# A nanobody against a Sistotremastrum ABM domain protein

A phenylalanine on a helix is the only aromatic residue in this binding site, among lysines, prolines, serines and a few aliphatic side chains. It belongs to the target, an ABM domain-containing protein from Sistotremastrum, and the binder is a nanobody of 118 residues. Every structure and outcome here is computed: a model of the interface decides each verdict, and nothing is measured in an assay.

Target sequence: MSASPKKIGGRFTLVAKIIAKAGKEQDVAKYLNAVRLSAISDKEPNCYTYRVNQFQNTFVIFEEYENPEALKFHSQQPDFQAWSKQIPNLVEGTPEVHFFKEQTSKL

Starting nanobody: QVQLVESGGGLVQAGGSLRLSCAASGSTFSDYPMGWYRQAPGKQRDFLAVIQTDGSTAYADSVKGRFTISRDNAKNTAYLQMNSLKVEDTAVYYCAAAEYSPYSPAYWGQGTQVTVSS

A model of the two together, with the target as the first chain:
Amino acid sequence: MSASPKKIGGRFTLVAKIIAKAGKEQDVAKYLNAVRLSAISDKEPNCYTYRVNQFQNTFVIFEEYENPEALKFHSQQPDFQAWSKQIPNLVEGTPEVHFFKEQTSKL
Amino acid sequence: QVQLVESGGGLVQAGGSLRLSCAASGSTFSDYPMGWYRQAPGKQRDFLAVIQTDGSTAYADSVKGRFTISRDNAKNTAYLQMNSLKVEDTAVYYCAAAEYSPYSPAYWGQGTQVTVSS
């Protein structure tokens, strides 16, 4: 079961883990880079962070949004939709997604 | 926030049919893409079918032509019609609801066992 960002309320971070099928690593990287470029653009002003990390066929994406509505808007973008349609072809199982409230170092 | 309960699993002979149901509660069902997945012992959960909010569907190659996903928004229910069942279709079948990506479900049912005997 994935936690919902609505339980956090307000600004939140998201970590996604994706395991590419063997031989599909470059395709996953291509789709995720298109999603990242859209996310960091002026089209998505309430997405504050979108970083794609890769080791072999493992991808970990670190994201930050102002609120759950910003994530919904992100999911509606053309590049996200194109990526989403490819998940069954490119990814082992399903993406693992978790939501967090960022801990601050200042008190 | 969305609760999902599968039903309709059981024992069936190869070549037979079963219809699985997935009852949803807790949120507006019509806003969620719905999917079916299965997991055999020792394997990862495999995608089978998805039905989007506009009714469009997609299937894994292994089940195309044999399985049909549908939804009834008035009853808050998704269905999986499974025909021409094979022994290799034996698994726990899971209903799923997506919130952001139709292929990255946010909510899962507890599963229903389907056993296909030869």
């Amino acid at each position: 079961m994935s936690a919902s960002p609505k339980k956090i309320g307000g600004r939140f971070t998201l970590v996604a883990k994706i395991i590419a099928k063997a031989g599909k690593e470059q395709d996953v990287a291509k789709y995720l880079n298109a999603v990242r470029l859209s996310a960091i653009s002026d089209k998505e002003p309430n997405c504050y962070t979108y970083r794609v990390n890769q080791f072999q066929n493992t991808f970990v994406i670190f994201e930050e949004y102002e609120n759950p509505e910003a994530l919904k808007f992100h999911s509606q973008q053309p590049d996200f939709q194109a990526w989403s349609k490819q998940i069954p072809n490119l990814v082992e199982g399903t993406p693992e997604v978790h939501f967090f409230k960022e801990q601050t170092s200042k008190l | 926030q969305v609760q999902l309960v599968e039903s309709g699993g059981g024992l069936v002979q190869a070549g037979g049919s079963l219809r699985l149901s997935c009852a949803a509660s807790g949120s507006t069902f019509s806003d969620y893409p719905m999917g079916w997945y299965r997991q055999a012992p020792g394997k990862q959960r495999d995608f089978l079918a998805v039905i989007q909010t506009d009714g469009s569907t997609a299937y894994a190659d292994s089940v195309k032509g044999r399985f049909t996903i549908s939804r009834d928004n008035a009853k808050n229910t998704a269905y999986l019609q499974m025909n021409s069942l094979k022994v290799e279709d034996t698994a726990v079948y899971y209903c799923a609801a997506a919130e952001y990506s139709p292929y990255s479900p946010a909510y899962w049912g507890q599963g229903t066992q389907v056993t296909v005997s030869s």

Numbering runs sequentially along each chain, without an antibody scheme. At the start, CDR3 supplies most of the interface, and its E99 forms a salt bridge with target K6. From the framework, Y37 meets target T94 and F47 meets target P88. All replacements are in the nanobody.

1. The first candidate combines S101T and Y103F in CDR3. S101 touches target F80 and hydrogen-bonds to S84, while Y103 lies across target S84, K85, I87 and P88. The pair scores below the starting design. In a shifted pose, T101 reaches target L71 but loses the hydrogen bond, and F103 lets go of K85. Lost polar contacts may be the cost, though neither replacement can be blamed alone.

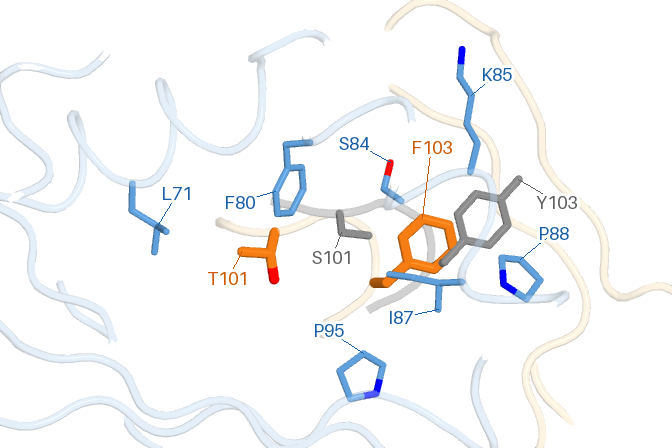
S101T and Y103F, old side chains in gray and new in orange, with target residues including F80, S84, I87 and P88 in blue. Throughout, dashed lines are the polar contacts of just the one model drawn; the discussion ignores those that don't recur across predictions.

2. A106Q lengthens a CDR3 residue that only grazes target M1 and S2. This is predicted to boost binding, and Q106 is carried forward. The glutamine rests against target S4, the pose shifts, and nanobody D54 gains a salt bridge to target K85, although S101 loses its hydrogen bond. A longer polar side chain probably suits the target's serine-rich N-terminus.

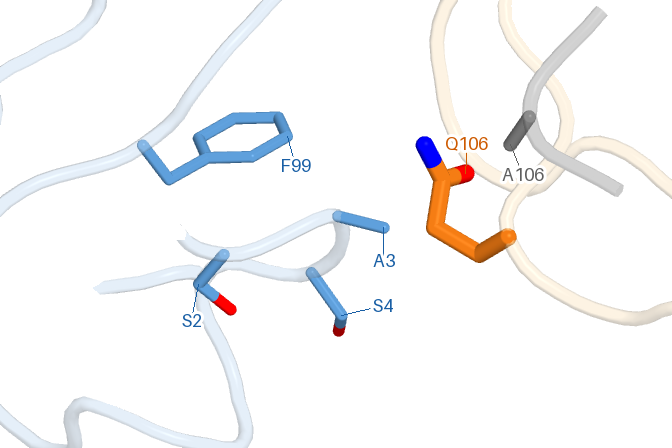
A106Q with target S2, A3, S4 and F99.

3. S101W puts an indole where the serine touches target F80. Predicted affinity is lower than for the best design so far. The tryptophan reaches target L14, L71, F80, V97 and F99, an attractive hydrophobic set, but I suspect the loop cannot seat so much bulk comfortably.

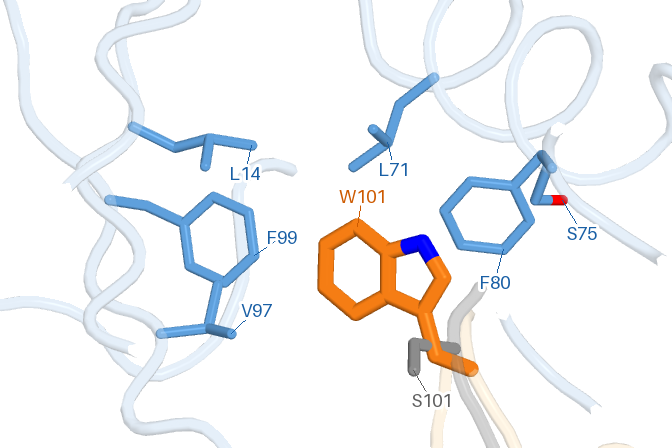
S101W with target L14, L71, F80, V97 and F99.

4. Y103P replaces the ring that now covers target I87, P88 and T94. The modelled interface deteriorates sharply, and the nanobody can no longer be placed reliably. Proline removes a broad packing surface and constrains the backbone right after nanobody P102, and either could undo the loop.

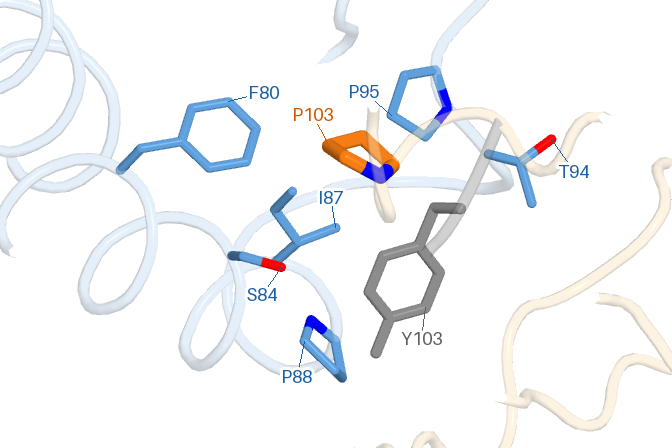
Y103P with target S84, I87, P88 and T94.

5. D31E extends a CDR1 acid that just brushes target K72. The prediction is essentially unchanged, so D31 stays. The glutamate is equally marginal, as one might expect when the same charge is kept at the rim.

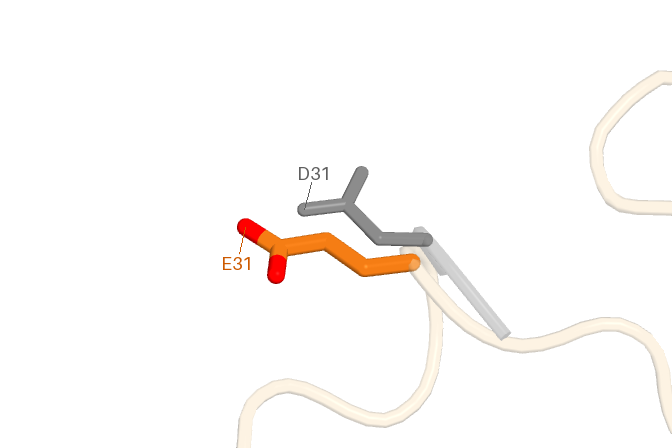
D31E, with no target residue near enough to draw.

6. Y100V shrinks the CDR3 residue lying against target P5, L71 and K72. The candidate scores about level with the best design so far, and the tyrosine is kept. Valine touches target L71 and S75 in a shifted pose, where nanobody E99 takes over the contact with target P5. That compensation may be why the ring is dispensable here.

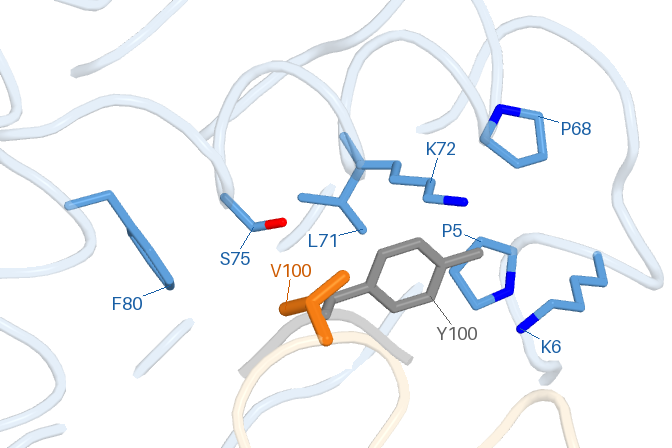
Y100V with target P5, L71, K72 and S75.

7. T53S in CDR2 comes together with P102Y in CDR3. T53 has no stable contact, and P102 only skims target S84. The candidate is predicted to bind much worse. Neither new residue engages the target, while nanobody Y103 leaves target T94 and E99 loses a backbone hydrogen bond to target K72. The proline may have been shaping CDR3, but the two effects cannot be separated.

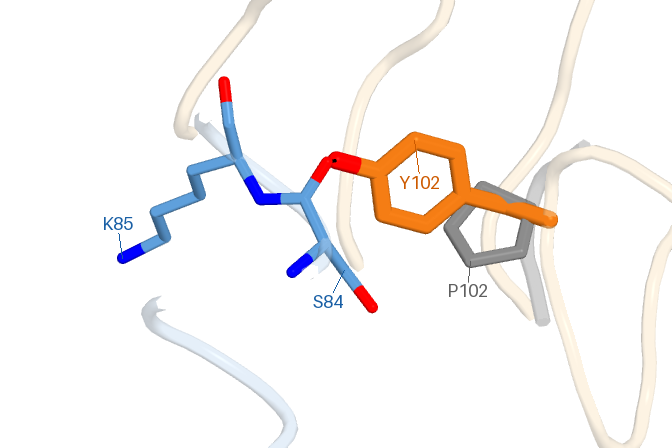
P102Y with target S84 and K85.

8. D54A removes the CDR2 carboxylate paired with target K85. The replacement is predicted to diminish binding. Alanine finds no partner, and nanobody Y103 also slips off target T94. Negative charge near this lysine appears to be useful.

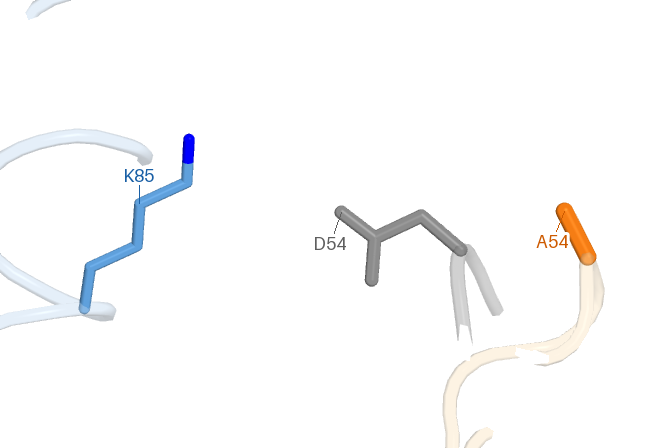
D54A with target K85.

9. Y100D puts an acid in place of the ring against target P5, L71 and K72. Predicted affinity is far lower, and the model settles on no trustworthy arrangement. Despite the nearby lysine, a short carboxylate is probably costly to desolvate beside target L71, where valine is tolerated.

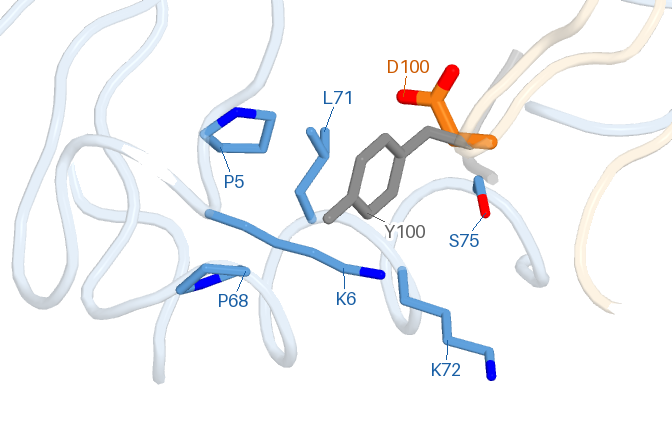
Y100D with target P5, K6, L71 and K72.

10. P33H changes a CDR1 residue with no lasting target contact, and S101N changes the one beside target F80. The modelled interface improves, and both join Q106 in the best design so far. H33 stays clear of the target and N101 keeps F80, while nanobody P102 settles against target S84 and D31 gains a backbone hydrogen bond to target K72. The loops may be better seated, though this candidate cannot apportion the credit.

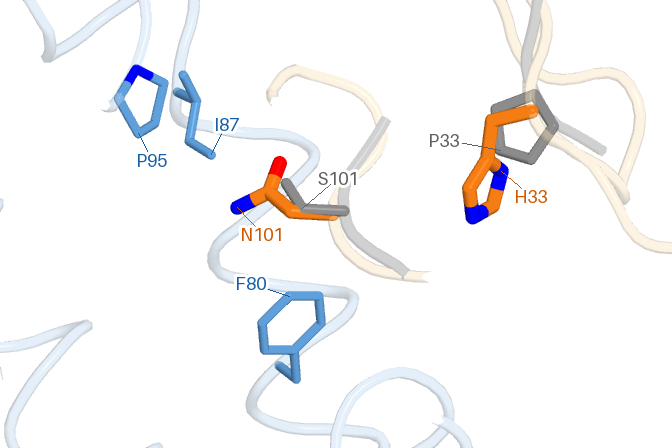
S101N and P33H with target F80, I87 and P95.

11. Y100W enlarges the aromatic that contacts target P5, L71 and K72. It scores below the best design so far. The pose shifts, and the indole keeps L71 but trades P5 and K72 for target L14, S75 and F80. As at nanobody position 101, reaching toward L14 brings no benefit, perhaps because the bulk displaces the loop.

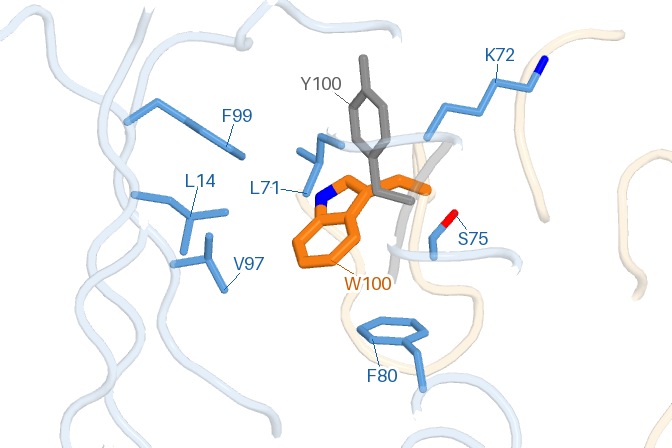
Y100W with target L14, L71, S75 and F80.

12. Y107S trims a CDR3 tyrosine that has no consistent contact with the target. The candidate is predicted to bind worse. Serine makes no contact either, but nanobody D31 and D54 lose their bonds to target K72 and K85. Direct contacts do not explain this, and the ring may instead support the base of the loop.

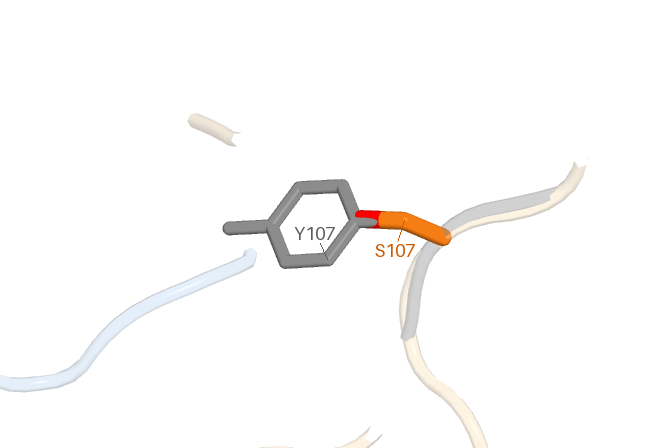
Y107S, with the old binder laid onto the new pose and no target residue near enough to draw.

13. Y100L offers an aliphatic side chain where the tyrosine meets target P5, L71 and K72. Predicted affinity is lower. Leucine holds L71 and K72 but gives up P5 as the pose shifts. Valine breaks even in an earlier background, so shape or context seems to matter beyond hydrophobicity.

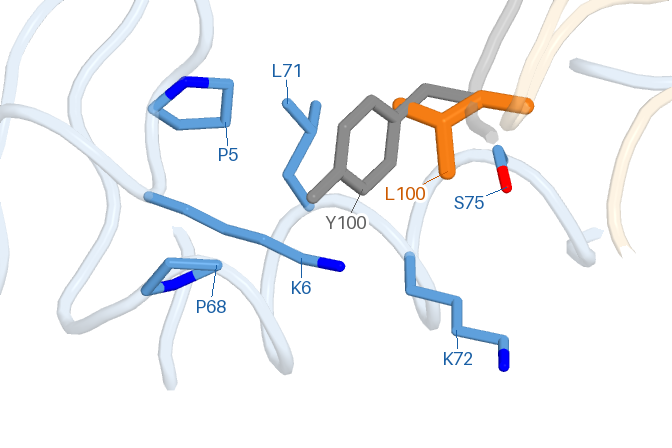
Y100L with target P5, L71, K72 and S75.

14. N101S restores the original serine next to target F80, leaving H33 in place. The modelled interface deteriorates. Serine still touches F80 and even hydrogen-bonds to target S84, but the pose shifts. This isolates a preference for asparagine, possibly a matter of fit, and leaves the contribution of H33 unknown.

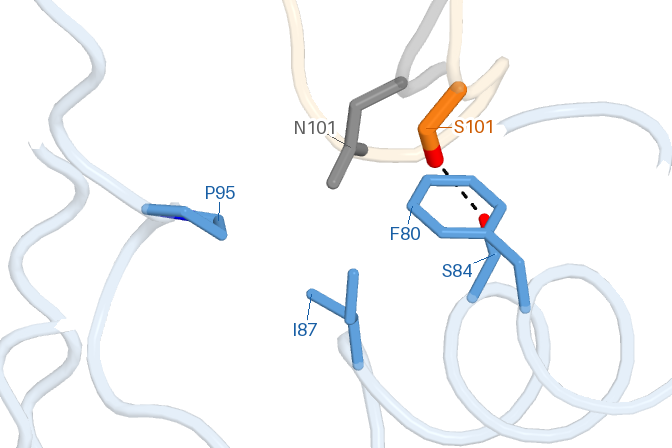
N101S with target F80, S84, I87 and P95.

15. Q52E adds a charge to a CDR2 residue at the fringe of target S84 and K85. The candidate scores above the best design so far, and E52 is kept. The glutamate has no persistent contact, so longer-range attraction to K85 is only a guess. Nanobody D31 and D54 lose their bonds here, just as in candidates 11 to 14, so that loss alone does not decide an outcome.

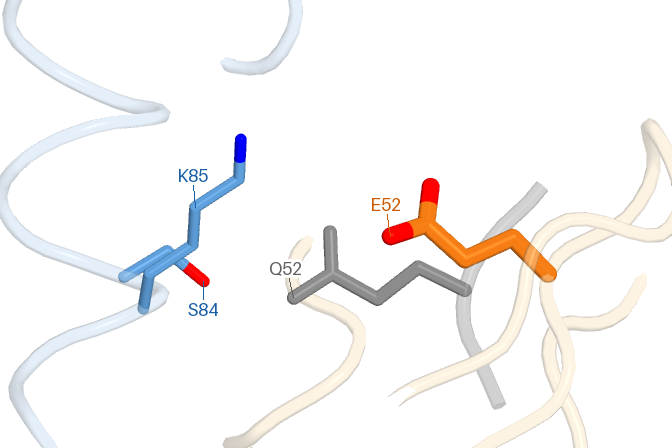
Q52E with target S84 and K85.

16. Y100N and S104G alter two CDR3 contacts, the tyrosine against target P5, L71 and K72 and the serine against target P95. Together they are predicted to diminish binding greatly, leaving no dependable model of the complex. A short polar residue at 100 recalls the aspartate, and glycine may loosen the loop, but their shares are unresolved.

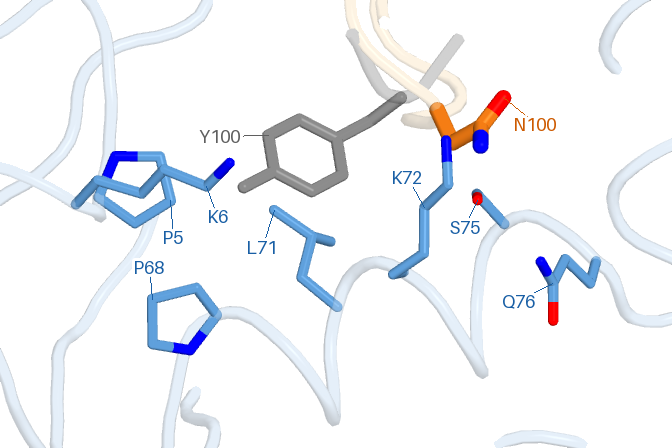
Y100N, with the variant laid onto the earlier design's pose, beside target P5, L71, K72 and S75.

The best design overall is candidate 15, carrying P33H, Q52E, S101N and A106Q. It is predicted to bind far better than the start, with a confidently modelled interface.

Final nanobody: QVQLVESGGGLVQAGGSLRLSCAASGSTFSDYHMGWYRQAPGKQRDFLAVIETDGSTAYADSVKGRFTISRDNAKNTAYLQMNSLKVEDTAVYYCAAAEYNPYSPQYWGQGTQVTVSS

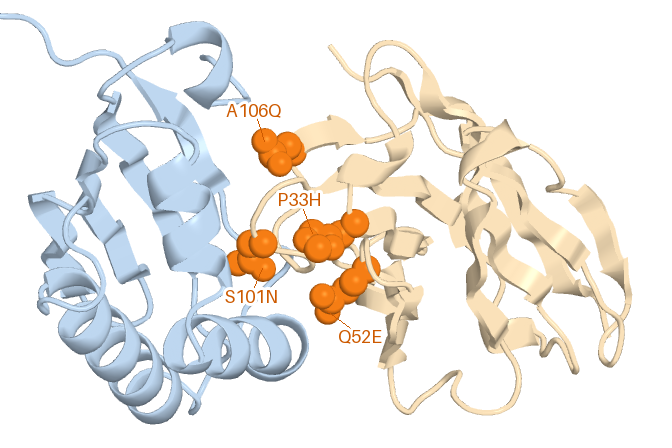
The whole final complex, target in pale blue and nanobody in pale orange, with side chains that differ from the start as orange spheres.

The predictions favor an interface carried by CDR3. At nanobody position 100 they favor tyrosine against target P5, L71 and K72, with valine the only alternative to hold level. At 101 they favor asparagine, which in the final model touches target F80 and hydrogen-bonds to S84. Position 103 suits a tyrosine spanning target S84, K85, I87 and P88, and 106 suits a glutamine, which bonds to the backbone of target A3. Nanobody Y107, which ends up against that same alanine, is worth keeping.

Around this core, the final model pairs nanobody E99 with target K6, S104 with target P95, and F47 with target P88, while the nanobody's Y37, P105 and W108 gather around target T94. None of these is tested alone. The predictions also favor acids at CDR2 positions 52 and 54, near target K85, even without a steady salt bridge.

They disfavor tryptophan at 100 or 101, leucine or aspartate at 100, and proline at 103. Replacing nanobody P102 or S104 also looks risky, though each is changed only as part of a pair. In these models, a compact CDR3 that fits the surface does better than one that reaches for more hydrophobic contact.